Minibinder design against a Flavobacterium PKD domain-containing protein

Target sequence: MKKIATFIILGVVFFMTNSCGKDVEESIIDCLGETALASVKYAADPANPKKINFTYQYDGKGTLHSVKWTFGDGKTETVNGNTVSHIYETAGGYSAEGDAVVSINKSQCTLIHKKGVTVE

Starting binder sequence: DEEIIELIEKLLKQKGYSESLQEAIKNVIKEVMEKGIDLEEFIEDLLEEVEDRLKIVEEELDEDDEEMKEFKEALENIKDVFKEILELFSQ

Predicted starting complex, target first:
Amino acid sequence: MKKIATFIILGVVFFMTNSCGKDVEESIIDCLGETALASVKYAADPANPKKINFTYQYDGKGTLHSVKWTFGDGKTETVNGNTVSHIYETAGGYSAEGDAVVSINKSQCTLIHKKGVTVE
Amino acid sequence: DEEIIELIEKLLKQKGYSESLQEAIKNVIKEVMEKGIDLEEFIEDLLEEVEDRLKIVEEELDEDDEEMKEFKEALENIKDVFKEILELFSQ
Repeated sequence: MKKIATFIILGVVFFMTNSCGKDVEESIIDCLGETALASVKYAADPANPKKINFTYQYDGKGTLHSVKWTFGDGKTETVNGNTVSHIYETAGGYSAEGDAVVSINKSQCTLIHKKGVTVE
Repeated sequence: DEEIIELIEKLLKQKGYSESLQEAIKNVIKEVMEKGIDLEEFIEDLLEEVEDRLKIVEEELDEDDEEMKEFKEALENIKDVFKEILELFSQ
């Protein structure tokens, strides 16, 4: 439990915005909190084991705007929702990454989560 | 559980942290507790992350980068806040 939360948080990249009445400390706290409430899940498509269905799970109170997926085979895709499907050409192990843009209060965060994927 | 939130609010007010920082911390703590996450473990994990981030920033700090300086100062303040909150669990 503790080790898993720590690894998820380590992938956070902060983009700090200066807006009227907002300080940097508030933005950092918002973004750190949101990272702990997000994760990446996947499942192989029942009809095609090389088709992986990814979900960026976000349980926070903010708004998820988009997810930039990096699939680990050199391909990427940006979607405006929390799911994407990707067909790997070759079986193997991959490190997939989801970079979600989330807004909460006056903060905008990029929450980065990685997931090891085994493709049959 | 409500009592620890009140203690944290009192601590933050006593130390003179800005009201926006106090509100942000209160909101995160409430959300974490609503999700059933152990608050002490959560803050320990965040403190470790803040300390790791500070190490990276200090190694790569460009004195001409005002945005990075501001980010470093914010991280230092947040580190102090989390350390003070963790002391409440030691009592």

The target was a PKD domain-containing protein from an unclassified Flavobacterium, possibly a single domain of it, and the binder was a helical, 91-residue minibinder. The site centred on a target helix with acidic Glu25 and Glu26 near one end, followed by a nonpolar surface made of Ile28, Ile29, Leu32, Gly33, Ala36 and Leu37. Helices 2, 3 and 4 of the starting binder lay against it, and helix 2 also reached the target loop carrying Asp59, Gly60 and Lys61.

All structures and outcomes here were computed, by predicting each complex and assessing its interface, and none was measured. Each mutant was built from, and compared with, the best design so far; mutations always refer to the binder.

1. With p.Glu3His, the design was about as good a predicted binder as the start. Neither glutamate nor histidine at this helix 1 position kept steady contact with the target, which probably explains the indifference. The mutation was not kept.

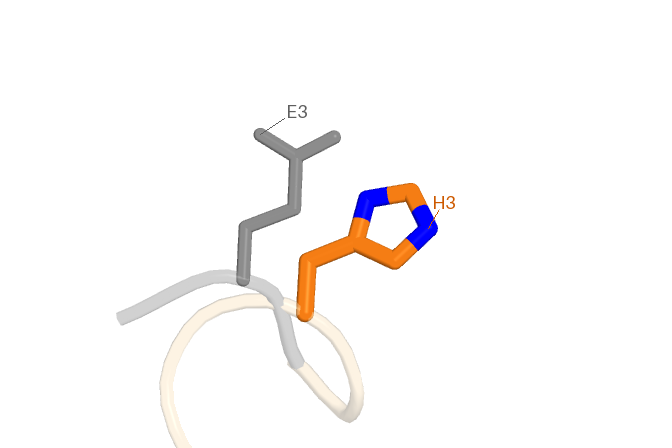
Close-up of p.Glu3His, with the old side chain gray and the new one orange; target residues, blue in other close-ups, are too distant to appear. Only one of the repeated predictions is pictured each time, with dashes for its possible hydrogen bonds; a bond that most other predictions lack is treated as absent in the text.

2. Combining p.Phe42His and p.Glu44Gln left predicted binding roughly unchanged, and neither was retained. In binder helix 3, Phe42 had rested on target Ala36, while Glu44 had only grazed target Lys2. The mutant could not be placed reliably on the target, so its contacts were unknown.

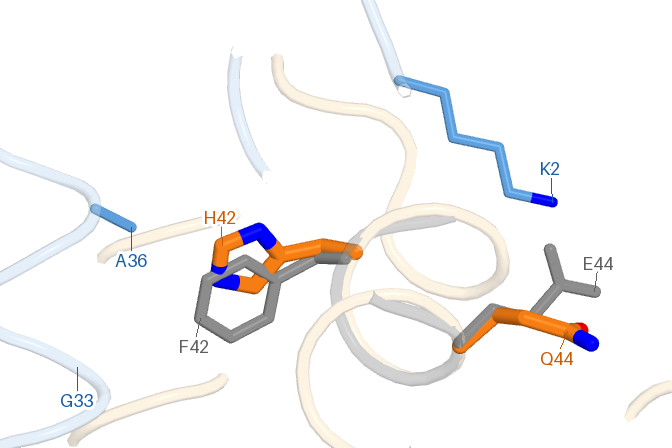
p.Phe42His and p.Glu44Gln overlaid on the earlier pose, with target Lys2, Gly33 and Ala36.

3. The mutant carrying p.Glu31Leu, p.Glu70Asp and p.Leu75Phe was neither a better nor a poorer predicted binder, and was set aside. In a shifted pose, binder Leu31 kept contact with target Leu37 and removed a like-charge pairing with target Glu34, but lost the hydrogen bond to the target Lys61 backbone. Binder Asp70 let go of target Val24, while binder Phe75 touched target Leu10 as well as Ile28. Gains and losses may have cancelled.

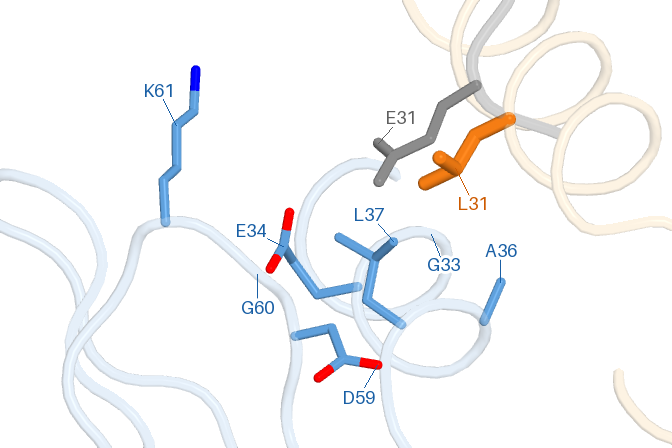
p.Glu31Leu near target Glu34, Leu37 and Lys61.

4. Together, p.Glu31Met and p.Ile78Asn gave a poorer predicted binder and were dropped. Binder Ile78, in helix 4, had lain against target Glu25, Ile28 and Ile29. A polar amide plausibly suited that largely nonpolar patch badly, although the mutant's pose was uncertain and the two mutations were not separated.

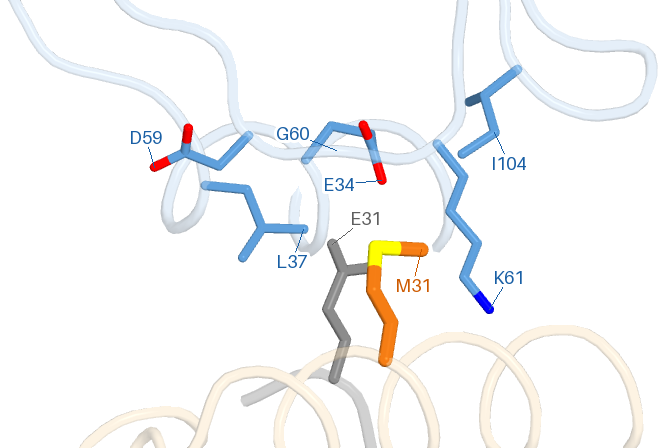
p.Glu31Met with target Glu34, Leu37, Lys61 and Ile104.

5. A poorer predicted binder came from p.Glu67Tyr, p.Glu70Trp and p.Phe82Trp, so the starting design stayed. In binder helix 4, Glu70 had contacted target Val24, while Glu67 and Phe82 had brushed target Met16 and Ile29, respectively. The larger rings may have been hard to accommodate, but there was no dependable pose to confirm this.

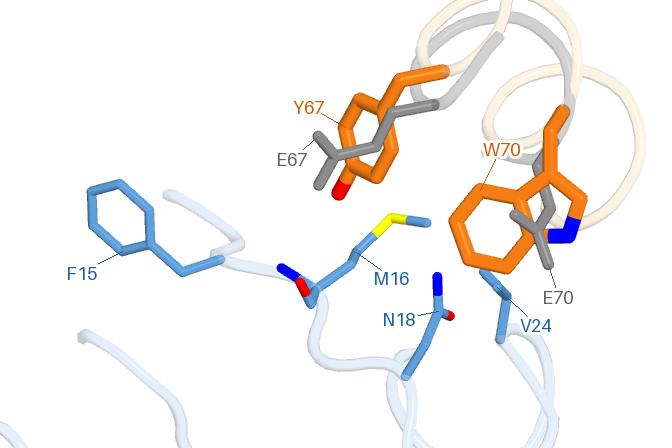
p.Glu70Trp and p.Glu67Tyr overlaid on the earlier pose, with target Phe15, Met16, Asn18 and Val24.

6. Introducing p.Ala24Asp and p.Leu46Pro made a poorer predicted binder, which was discarded. Binder Ala24 had sat against target Glu26 and Ile29, and binder Leu46 against target Ile9 and Leu32. The new pose was unresolved, but aspartate could have been repelled by target Glu26, and proline could have disrupted binder helix 3.

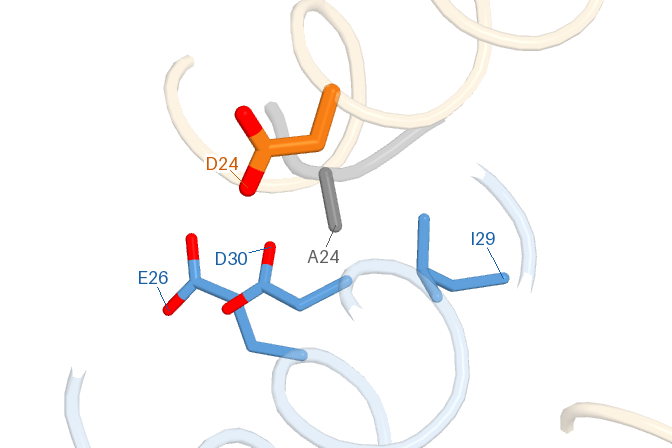
p.Ala24Asp beside target Glu26, Ile29 and Asp30.

7. The combination of p.Ile25Leu, p.Leu46Lys and p.Ile78Leu was a poorer predicted binder and was not kept. The original residues had together covered target Ile28, Ile29 and Leu32, and the mutant had no reliable placement. Either a charge beside target Leu32 or altered side-chain branching against the isoleucines could have been responsible.

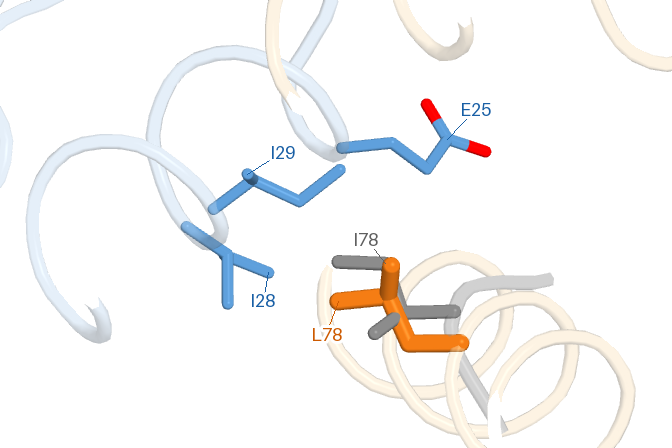
p.Ile78Leu with target Glu25, Ile28 and Ile29.

8. On its own, p.Leu21His produced a poorer predicted binder and was rejected. Binder Leu21, in helix 2, had leaned on target Glu25. Histidine's contacts could not be established, but the result suggested that an aliphatic side chain suited this position better than a polar ring.

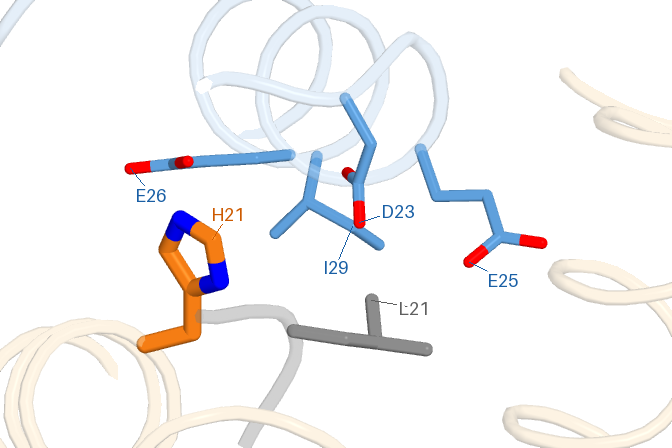
p.Leu21His overlaid on the earlier pose, with target Asp23, Glu25, Glu26 and Ile29.

9. With p.Val50Thr, p.Glu73Phe and p.Ala74Asp, the design became a poorer predicted binder, and none was carried forward. Binder Val50 had skimmed target Leu32, and binder Glu73 had lacked a steady partner. Binder Ala74 had fitted against target Val24 and Glu25, making charge repulsion by aspartate a plausible cause, though the new pose was uncertain.

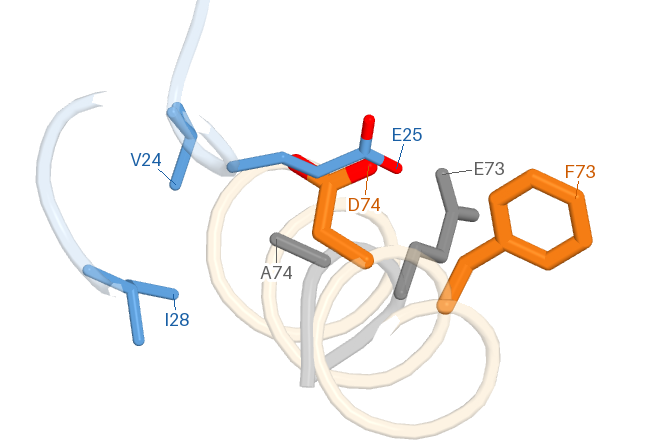
p.Ala74Asp and p.Glu73Phe overlaid on the earlier pose, with target Val24, Glu25 and Ile28.

10. Predicted binding stayed about level after p.Phe42Asn, p.Glu49Ala and p.Glu70Arg, so the start remained the best design so far. The replaced residues had touched target Ala36, Ile9 and Val24, respectively. Without a trustworthy pose, contacts could not explain why these substitutions were tolerated.

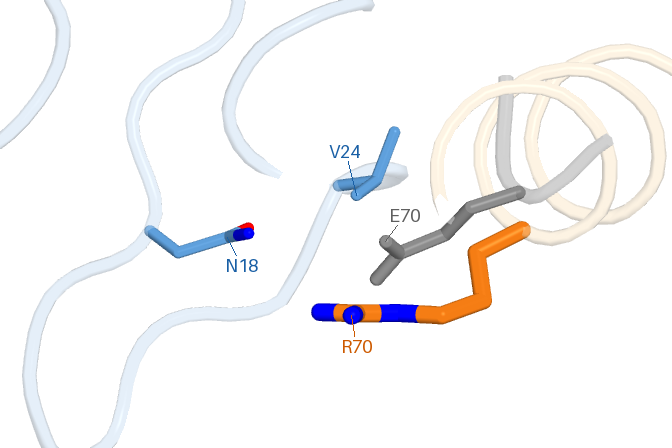
p.Glu70Arg overlaid on the earlier pose, with target Asn18 and Val24.

11. Pairing p.Leu21Val with p.Val28Ile gave a better predicted binder, and both were carried forward. In binder helix 2, Val21 kept contact with target Glu25 and added target Ile29, while binder Ile28 stayed on target Gly33 but left Ile29. Elsewhere, binder Phe42 gained target Gly33, and binder Glu49 gained target Leu32. The reshaped nonpolar face may have fitted the target helix more closely, though neither mutation could be credited alone.

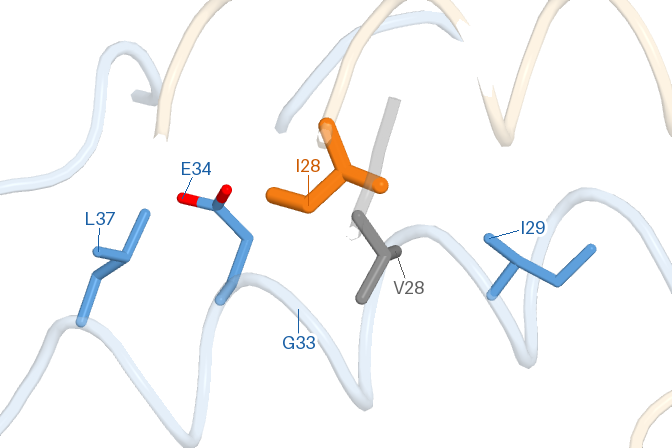
p.Val28Ile with target Ile29, Gly33, Glu34 and Leu37.

12. Adding p.Ser20Gly, p.Lys35Leu and p.Glu49Leu yielded a better predicted binder, which became the best design so far. Binder Gly20 retained little of serine's contact with target Glu26. Binder Leu35 rested on target Leu37, whereas lysine had touched target Asp59 and Gly60 and hydrogen-bonded to the Asp59 backbone. Binder position 49 switched from target Leu32 to Thr35, and binder Ile28 and Val50 picked up target Ile29 and Leu32, respectively. Extra nonpolar contact may have outweighed the lost hydrogen bond.

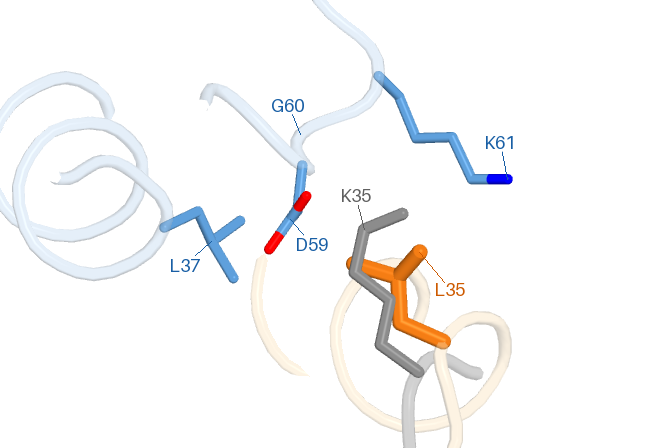
p.Lys35Leu with target Leu37, Asp59, Gly60 and Lys61.

13. The mutant with p.Gly20His, p.Glu31Asn and p.Leu35Met was a far poorer predicted binder and was dropped. The pose shifted, and binder His20 and Ser18 formed hydrogen bonds to target Asp30 and Glu26, respectively. However, binder Asn31 lost target Gly60 and Lys61, including the backbone hydrogen bond, binder Met35 left target Leu37, and binder Val21 and Ile28 came off target Ile29. The new polar contacts apparently did not compensate for looser packing along helix 2.

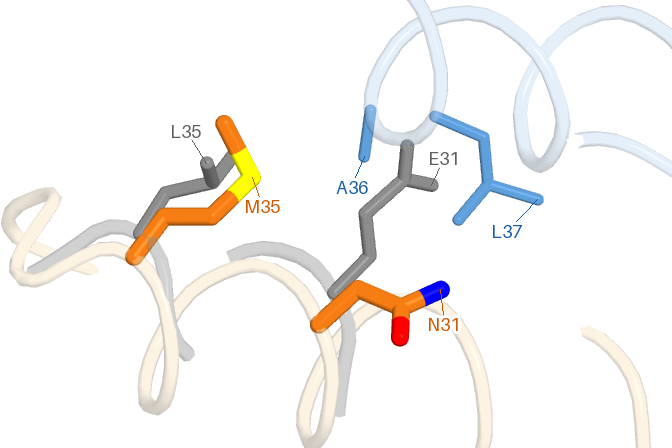
p.Glu31Asn and p.Leu35Met with target Ala36 and Leu37, the old binder overlaid on the new pose.

14. Making p.Glu31Arg, p.Asp62Gln and p.Asp65Ser resulted in a poorer predicted binder, which was not retained. Binder loop positions 62 and 65 had no steady target contact before or after. Binder Arg31 removed the like-charge pairing with target Glu34 and hydrogen-bonded to the backbone of target Asp59 instead of Lys61, but lost target Leu37. Binder Ile28 also lost target Ile29, while binder Leu61 gained target Thr6. Reduced packing against the central target helix may have outweighed any electrostatic benefit.

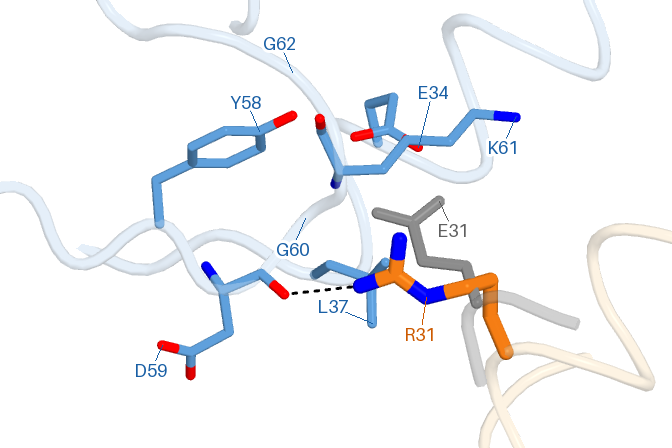
p.Glu31Arg with target Glu34, Leu37 and Tyr58 through Gly62.

15. A far poorer predicted binder followed from p.Phe42Met and p.Glu60Leu, and both were discarded. Binder Phe42 had spanned target Gly33, Ala36 and Leu37, whereas binder Glu60 had made no lasting contact. Losing the ring may have mattered, but the new pose was unreliable, an effect of binder Leu60 could not be excluded, and mutants of the starting design had tolerated histidine or asparagine at position 42.

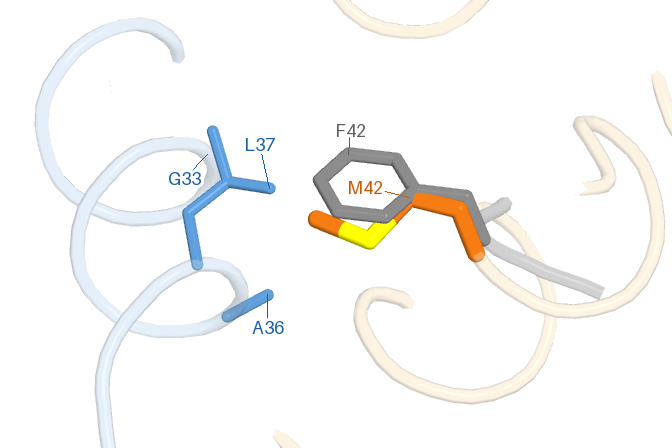
p.Phe42Met overlaid on the earlier pose, with target Gly33, Ala36 and Leu37.

16. The single mutation p.Val50Ala made a better predicted binder and was kept. In binder helix 3, valine had pressed against target Leu32, which alanine hardly reached. Binder Leu35 gained target Asp59, while binder Ala24 and Ile28 lost target Glu26 and Ile29, respectively. These contacts did not explain the improvement.

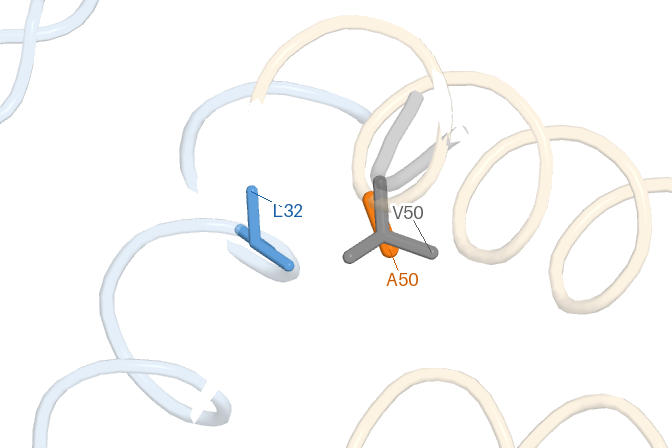
p.Val50Ala beside target Leu32.

17. With p.Leu46Val and p.Asn77Lys, the mutant was a better predicted binder and became the best design so far. Binder Val46 preserved the contact with target Leu32. In helix 4, binder Lys77 lay along target Glu25 and replaced asparagine's hydrogen bond to it with a salt bridge. Binder Arg53 gained a hydrogen bond to the target Ile112 backbone, and binder Leu35 moved from target Leu37 and Asp59 to Lys61. Charge pairing plausibly helped, but the mutations were not tested separately.

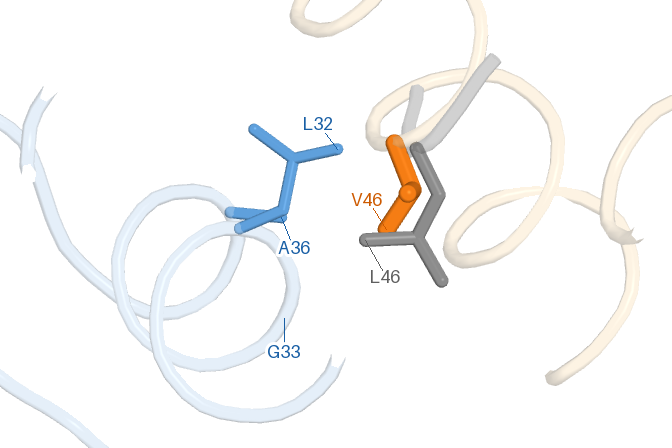
p.Leu46Val with target Leu32, Gly33 and Ala36.

18. Combining p.Ala50Arg and p.Ile78Leu gave a far poorer predicted binder, and neither was adopted. Binder Ala50 had been just within reach of target Leu32, and binder Ile78 had covered target Glu25, Ile28 and Ile29. No dependable pose emerged. A long, charged side chain may have fitted badly beside target Leu32, or leucine may have matched the isoleucine patch less well.

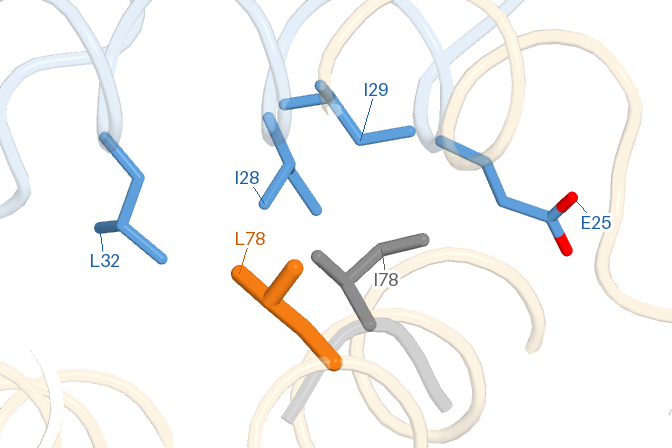
p.Ile78Leu overlaid on the earlier pose, with target Glu25, Ile28, Ile29 and Leu32.

The best design overall was mutant 17, a far better predicted binder than the start, with a confidently modelled interface. It carried p.Ser20Gly, p.Leu21Val, p.Val28Ile, p.Lys35Leu, p.Leu46Val, p.Glu49Leu, p.Val50Ala and p.Asn77Lys.

Final binder sequence: DEEIIELIEKLLKQKGYSEGVQEAIKNIIKEVMELGIDLEEFIEDVLELAEDRLKIVEEELDEDDEEMKEFKEALEKIKDVFKEILELFSQ

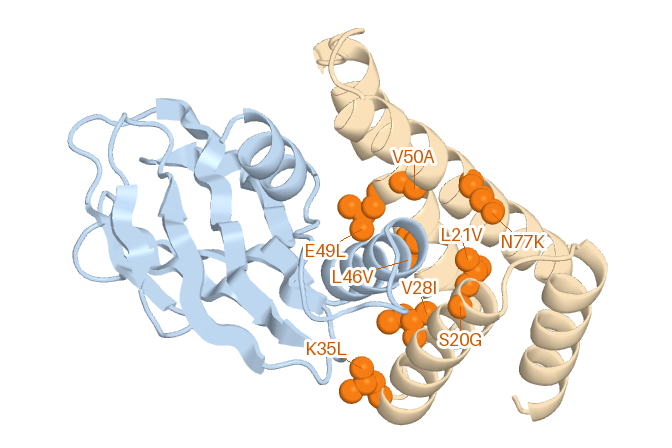
The whole final complex, with the target pale blue, the binder pale orange and side chains that differ from the start as orange spheres.

Overall, the predictions favored a closely fitted nonpolar surface around the target helix. In the final model, binder Val21, Ala24, Ile25, Ile78 and Phe82 surrounded target Ile29, and binder Phe71, Leu75 and Ile78 covered target Ile28, with Phe71 also reaching target Phe7, Leu10, Val12 and Phe14. Binder Ile28, Phe42, Val46 and Leu49 continued this surface from target Leu32 to Leu37. The favored designs had aliphatic side chains at binder positions 21, 28, 35, 46 and 49, and a small one at 50, where alanine was the only improvement isolated by a single mutation.

At the edges, the predictions favored a design with complementary charges, pairing binder Lys77 with target Glu25 and binder Glu34 with target Lys61. Binder Glu31 contacted target Leu37 and the Lys61 backbone, and no mutant replacing it was a better predicted binder, despite the nearby target Glu34.

The predictions disfavored histidine at binder position 21. Less certainly, because the mutations came in combinations, they argued against aspartate at 24 or 74 beside the target's glutamates, proline or lysine at 46, arginine at 50, larger aromatics at 67, 70 and 82, and replacing Ile78 or, once it spanned target Gly33, Ala36 and Leu37, binder Phe42.